Biochemist: What is the target, and where does the binder sit?

Structural biologist: It is 2-keto-4-pentenoate hydratase from Hyphomicrobiales. A 66-residue minibinder lays two helices against a site formed by a target helix, a strand and neighbouring loops. All structures and binding changes here are computed, and none is confirmed by measurement.

Biochemist: The target sequence is: MKLATLKNGSRDGKLVIVSRDLTRYTDASFLAPNLQAALDDWRRIFPHLTALADSLEIGSVPSSRFHEHDAHSPLPRAYQRLGGGDAFVGPRDPIELAGKTRDAKIEAAVAVIVADVAMGATADAAKDAIALVVLSADTDLDAGHSGTSALSPVAVTPDELGDAWDGAVHLPLQAGTRSIASVGWTSFPKLIADAASTRPLGTGAIVRGAVEALSVSLGDTLRVEMKDKSGHSIFGAIERQVGRFEPA

The starting binder is: SIIEKIEKKKEELIKAIKVLIMLIQILKENPDNREILLEHIESTIKKIAEVIKEIEEDEKKKKKKK

Modelled complex:
Amino acid sequence: MKLATLKNGSRDGKLVIVSRDLTRYTDASFLAPNLQAALDDWRRIFPHLTALADSLEIGSVPSSRFHEHDAHSPLPRAYQRLGGGDAFVGPRDPIELAGKTRDAKIEAAVAVIVADVAMGATADAAKDAIALVVLSADTDLDAGHSGTSALSPVAVTPDELGDAWDGAVHLPLQAGTRSIASVGWTSFPKLIADAASTRPLGTGAIVRGAVEALSVSLGDTLRVEMKDKSGHSIFGAIERQVGRFEPA
Amino acid sequence: SIIEKIEKKKEELIKAIKVLIMLIQILKENPDNREILLEHIESTIKKIAEVIKEIEEDEKKKKKKK
């Protein structure tokens, strides 16, 4: 199934289920008010989300047009992240360059959102703890400030990747003009088990895979997405306009 | 075929009924979301009624052709 968080004026937003073709959504807030709350009770809530997602596909529940610009990060207030920045923004928020800076470095990757992972968990247990897959684009700013971190507007359960998922994502990441196949070299079960060897991971933790760096310049539009074998967008797009920060 | 079309719609009907049961159970346990749940329940009931009518029409076509 595919999940998103819609902007609603709150910091956590509203949990929705998105159709596989990314054209429609249904309100899932009656199951859990936000994605973190769903993840905190994942065993109970997951079957209900799945049933609602199936109902959206057959048109049996109320639906609205899904617009990616209305989506926030799937986890707007992620409490833990391994790899990447800590200043979370929406997938459509602009990159704002400070001062006379004209360029930014972008780290693009696949990431996963995990349920609880015990200290010393095996790779198999770590694989079973992967709740959702997302895309990540992290900005590094030269002015000595931490950059912003964006996730794709849509998070998916691993089954949405079909035979392209075995604990790694065997589809190229489209980032700017690049098609990055090396994202398939990250074994998330191994990465998670290694990270949990000395401490547990809590539900809702984001684990970033191997990064590919690229550069964007003032006036560019950063686009990061992944398409299935049929050429259809899986996660929607991180799409950020690179502009000058203009103080009021 | 018409037979495959009818069987696919019967599968959709069973799924819609299961979701309706789930929504009613959630409404009983969590009345704070009453308006959203009633909207989903109403939409699901409308879909069930539509699929029943479509099955009845397709069964009628099956009988007329063979």

Do the binder substitutions E12F, H40V and K47R sacrifice binding strength?

Structural biologist: Yes, predicted strength falls sharply. In the starting design, E12 touches target I58, K47 hydrogen-bonds to that residue's backbone, and H40 hydrogen-bonds to target T26 and the D27 backbone. Valine cannot make those bonds, but the variant has no reliable placement, so the cause stays uncertain.

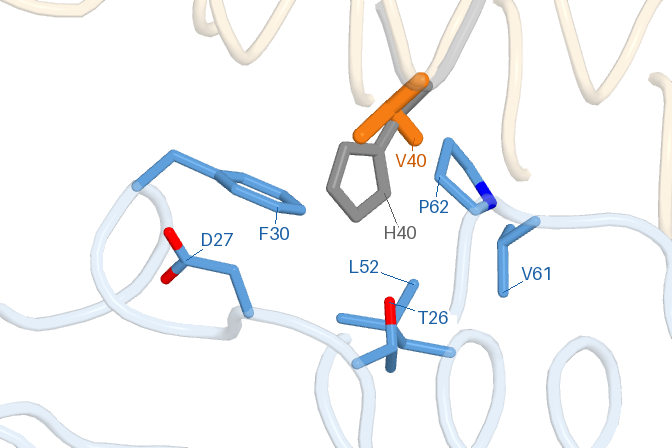
H40V near target T26, D27, F30 and P62, with the old side chain gray, the new one orange and target residues blue. Dashes in these pictures mark polar contacts in a single prediction; only those that persist from model to model count as bonds in the text.

Biochemist: Does E12R with M22S and K47F make a better binder?

Structural biologist: No, a poorer one is predicted. Serine gives up M22's packing on target H48, and R12 only grazes target I58. F47 lies against target I58, G59 and S60 but cannot donate lysine's hydrogen bond. H40 also loses both its bonds, so the damage may be spread out.

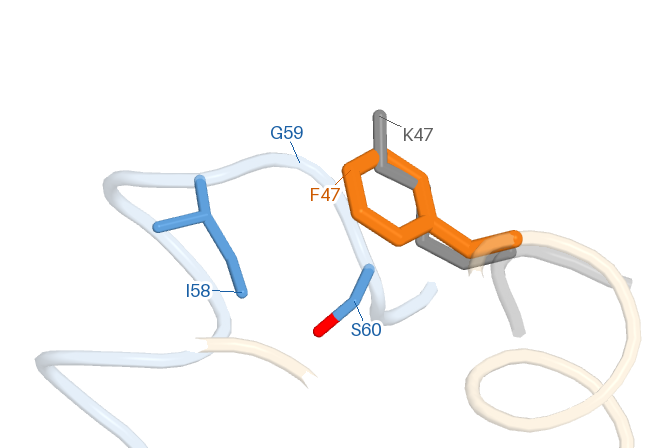
K47F beside target I58, G59 and S60.

Biochemist: Are L23Y, I36A and K47L beneficial for engaging the target?

Structural biologist: No, they are predicted to be very detrimental. L23 and I36 normally rest against target F30. Enlarging one and shrinking the other may spoil that fit, while L47 has no side-chain donor. With no dependable bound structure, that remains inference.

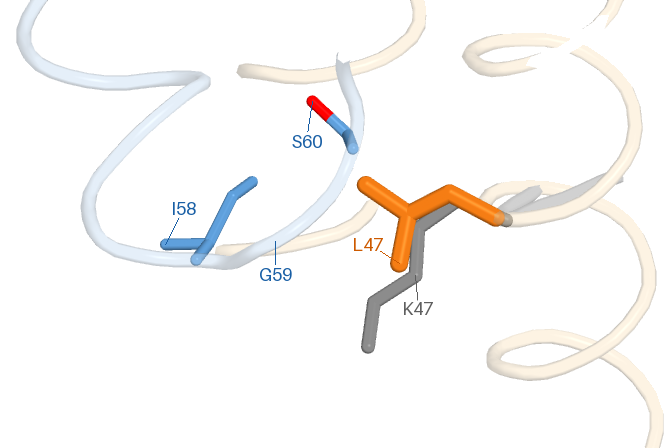
K47L near target I58, G59 and S60, with the variant laid onto the earlier design's pose.

Biochemist: Would E12Y, I26A and N30H disrupt binding?

Structural biologist: Yes, severely, in the prediction. Beforehand, E12 meets target I58, I26 lies on target F30, and the binder's loop residue N30 just brushes that ring. Alanine would offer less hydrophobic cover, but the variant's position is too uncertain to tell.

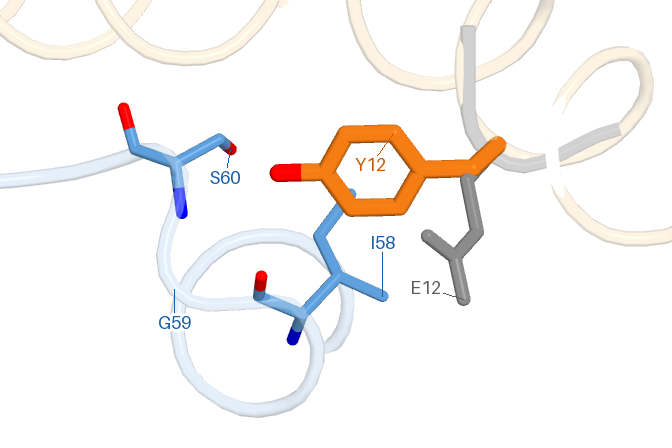
E12Y near target I58, G59 and S60, with the variant laid onto the earlier design's pose.

Biochemist: Is K15I an upgrade?

Structural biologist: Yes, it is a predicted upgrade. K15, in the binder's first helix, has no stable contact, whereas isoleucine settles against target D54 and I58. A branched hydrocarbon probably suits I58 better than a flexible, charged chain. This substitution stands alone, so it earns the credit and enters the running best.

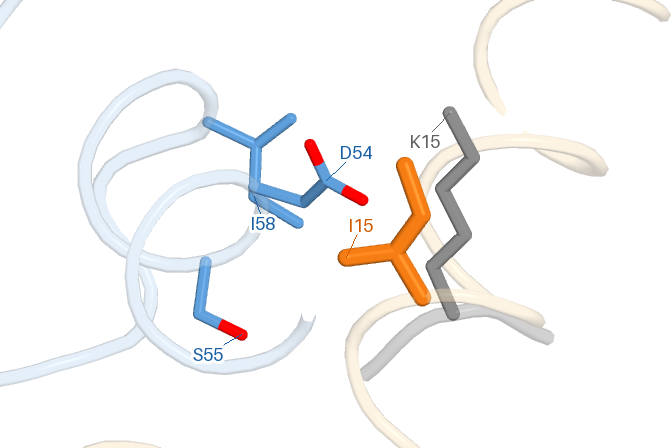
K15I beside target D54, S55 and I58.

Biochemist: Would adding E12D, V19E and S43A help or hurt?

Structural biologist: Hurt, and badly, by the prediction. V19 sits against target A51 and S55. Glutamate hydrogen-bonds to S55 but brings a charge up against target L52, probably at a cost in shed water. D12 still touches target I58, while A43 loses serine's bond to the target S60 backbone, and H40 loses its bond to target D27.

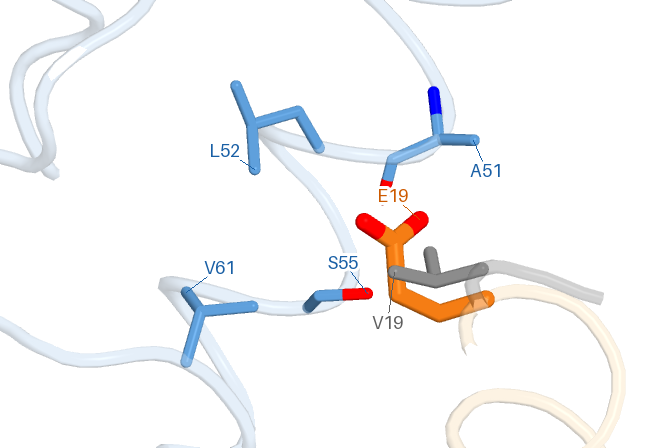
V19E among target A51, L52, S55 and V61.

Biochemist: Do I3L, H40Y and T44S sacrifice strength?

Structural biologist: No, predicted strength improves, and all three are carried forward. In the second helix, Y40 keeps histidine's bonds to target T26 and D27 and its packing on target F30, V61 and P62. It also reaches target L52, as V19 now does. S44 retains only the backbone-to-backbone bond with target S60, and position 3 stays off the interface. Tyrosine's longer reach is a plausible explanation, though it is not isolated.

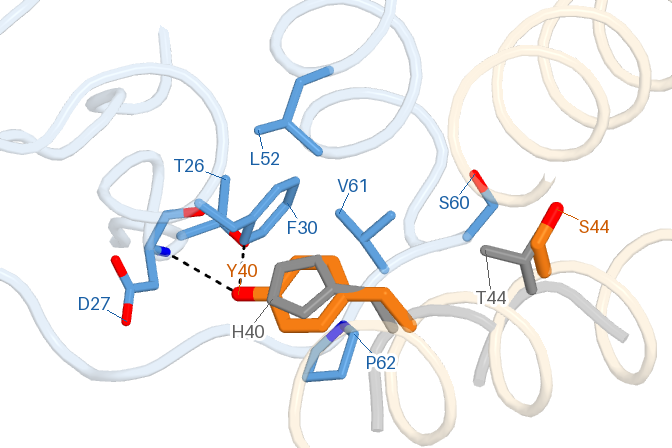
H40Y and T44S with target T26, D27, F30, L52, S60, V61 and P62.

Biochemist: Does L23Q with I26V and E39K bind better than the running best?

Structural biologist: No, it is modelled as a much poorer binder, and it docks differently. Position 23 moves from target F30 to S60, position 26 moves from target L31 to the S60 to P62 stretch, and position 39 leaves target P62. Weakening the hydrophobic patch may let the binder slip.

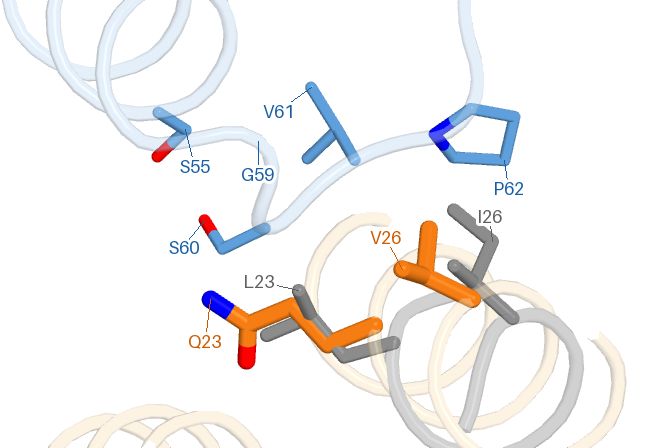
I26V and L23Q near target S60, V61 and P62, with the old binder laid onto the new pose.

Biochemist: Can E12S, V19L and Y40E be regarded as beneficial?

Structural biologist: No, the prediction is strongly detrimental, and no trustworthy complex emerges. E12's contact with target I58 and V19's with target L52 and S55 are both at stake. My main suspect is Y40E, which trades a well-packed ring for a negative charge near target D27, but the three cannot be separated.

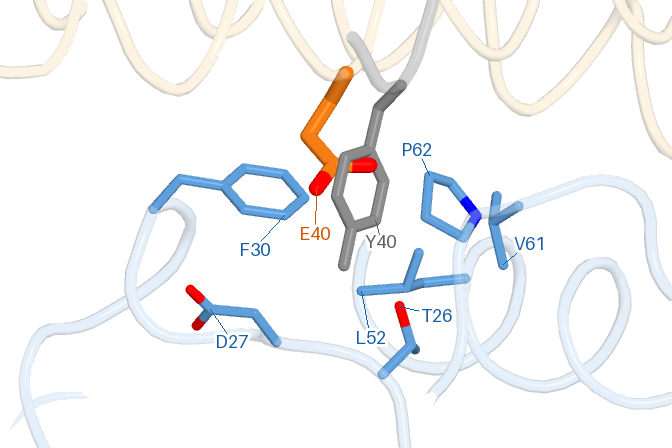
Y40E near target T26, D27, F30 and L52.

Biochemist: Would M22S, N33D and E39K disrupt binding?

Structural biologist: Yes, binding is expected to weaken. M22 covers target L31 and H48, while serine offers only a hydrogen bond to H48. D33 and K39 keep their predecessors' contacts with target F30 and P62, respectively. Binder E29 even gains a salt bridge to target R44, so the polar gains may fail to repay the lost packing.

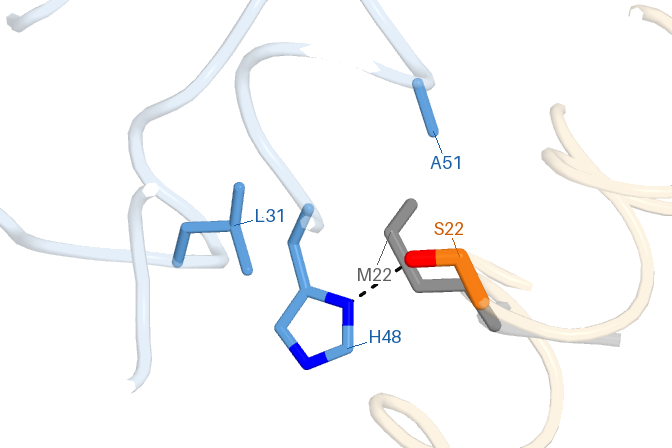
M22S beside target L31, H48 and A51.

Biochemist: Is E12F with I15N and I26V an upgrade?

Structural biologist: No, it is a large predicted downgrade. F12 adds target S60 to its I58 contact, and V26 stays on target L31. But N15 abandons target D54 and I58, and V19 loses target L52. That fits a preference for a hydrophobic side chain at 15.

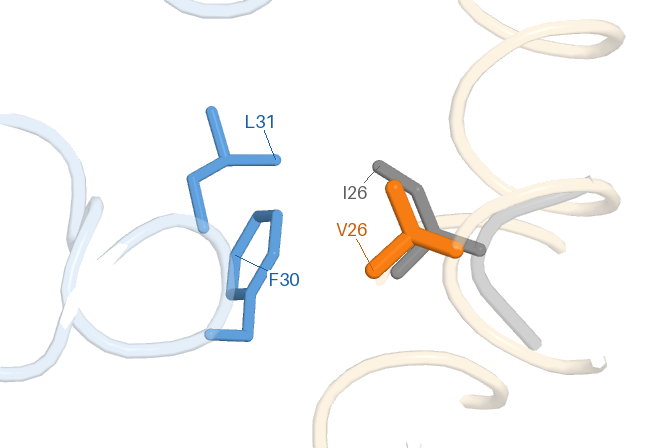
I26V beside target F30 and L31.

Biochemist: Would V19M, M22I and D58L help or hurt?

Structural biologist: They are predicted to help, and all join the running best. M19 spans target A51, L52 and S55, where valine reaches only the last two. I22 keeps target H48 but lets go of L31, and binder position 58 has no lasting target contact either way. Fuller packing at 19 may contribute, though the gain belongs to the set.

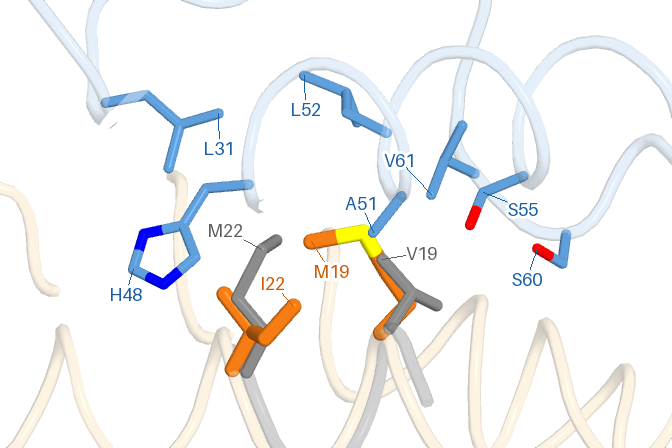
V19M and M22I with target L31, H48, A51, L52 and S55.

Biochemist: Do E12K, I22A and E39R sacrifice strength?

Structural biologist: Yes, computed strength drops. K12 still meets target I58, but A22 is now only just in reach of target H48, as R39 is of target P62. Binder I26 picks up target L31 and H48, and M19 adds target V61, apparently without compensating. This again hints that 22 needs some bulk.

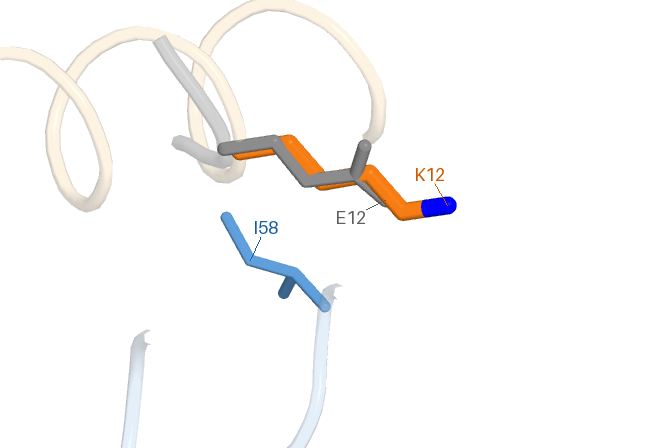
E12K beside target I58.

Biochemist: Does A16Q with M19S and N33F give a better binder?

Structural biologist: No, the prediction is far poorer. Q16 makes fuller contact with target I58 than alanine does, and F33 stays on target F30. However, S19 swaps methionine's broad packing for a hydrogen bond to target S55. E12, I15 and L23 also lose target I58, D54 and F30, respectively, suggesting that the first helix sits less snugly.

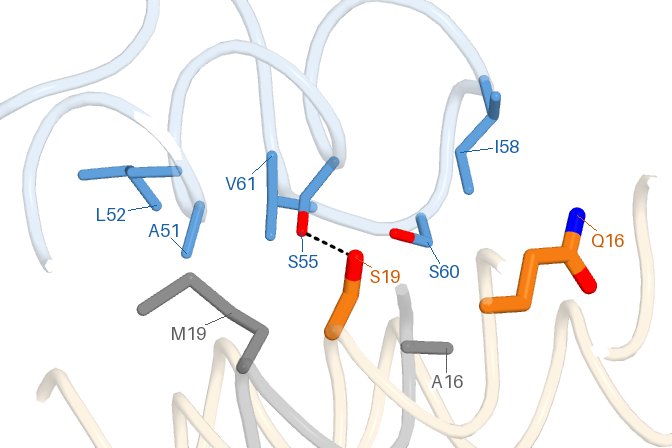
M19S and A16Q near target A51, L52, S55 and I58.

Biochemist: Is S43A alone beneficial?

Structural biologist: No, it is predicted to be inconsequential, and S43 stays. Alanine loses the bond to the target S60 backbone but still fits against target V61 and P62. That bond seems dispensable, which points toward V19E or E12D in the earlier variant containing S43A.

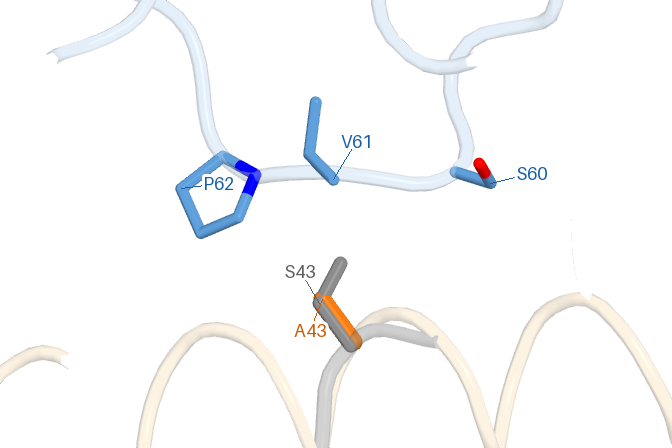
S43A beside target S60, V61 and P62.

Biochemist: Would M19L disrupt binding?

Structural biologist: No, predicted binding looks undisturbed, and M19 is retained. Leucine covers the same target residues, A51, L52 and S55, while I15 gains a contact with S55. Either hydrophobic chain appears to suit, making leucine an unlikely culprit in the earlier variant with E12S and Y40E.

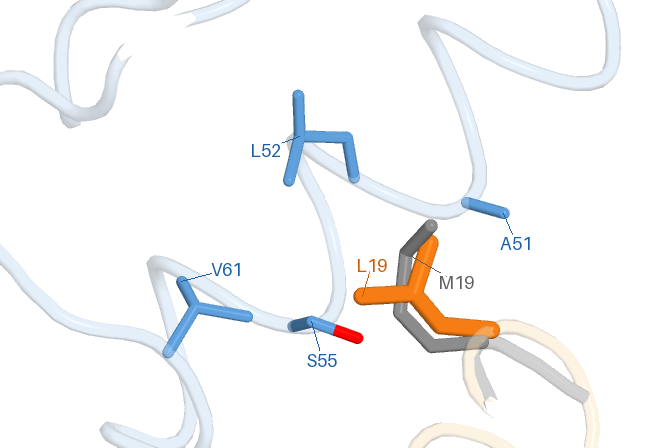
M19L among target A51, L52, S55 and V61.

Biochemist: Which design is best overall?

Structural biologist: The one carrying I3L, K15I, V19M, M22I, H40Y, T44S and D58L. It is predicted to bind far better than the start, with a confidently modelled interface.

Its sequence is: SILEKIEKKKEELIIAIKMLIILIQILKENPDNREILLEYIESSIKKIAEVIKEIEELEKKKKKKK

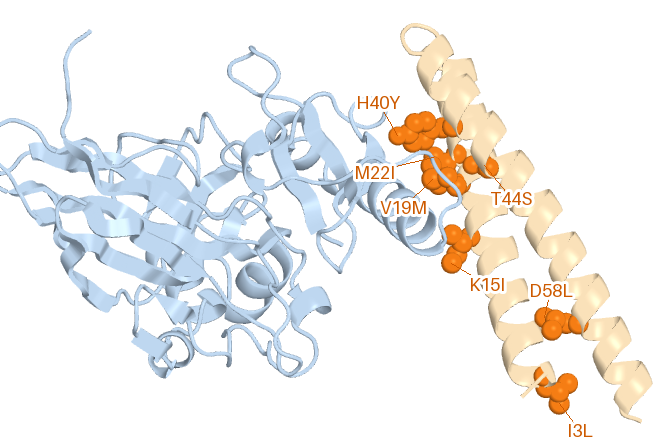
The final complex, with the target pale blue, the binder pale orange and side chains that differ from the start as orange spheres.

Biochemist: What does this target want from a binder?

Structural biologist: The predictions favor a hydrophobic face on the first helix: isoleucine at 15 against target D54 and I58, methionine or leucine at 19 over target A51, L52 and S55, and a sizeable nonpolar residue at 22 by target H48. Binder L23, I36 and L37 surround target F30.

On the second helix, they favor tyrosine at 40, which combines packing with hydrogen bonds to target T26 and D27. Serine or alanine suffices at 43, while S44 and K47 bond to the target backbone at S60 and I58.

They disfavor variants that put polar residues at 15, 19 or 23, shrink 22 or 26, remove the ring at 40 or replace K47. Those warnings rest largely on combined substitutions, but the pattern recurs: in these predictions, a new hydrogen bond does not rescue a variant that gives up hydrophobic packing.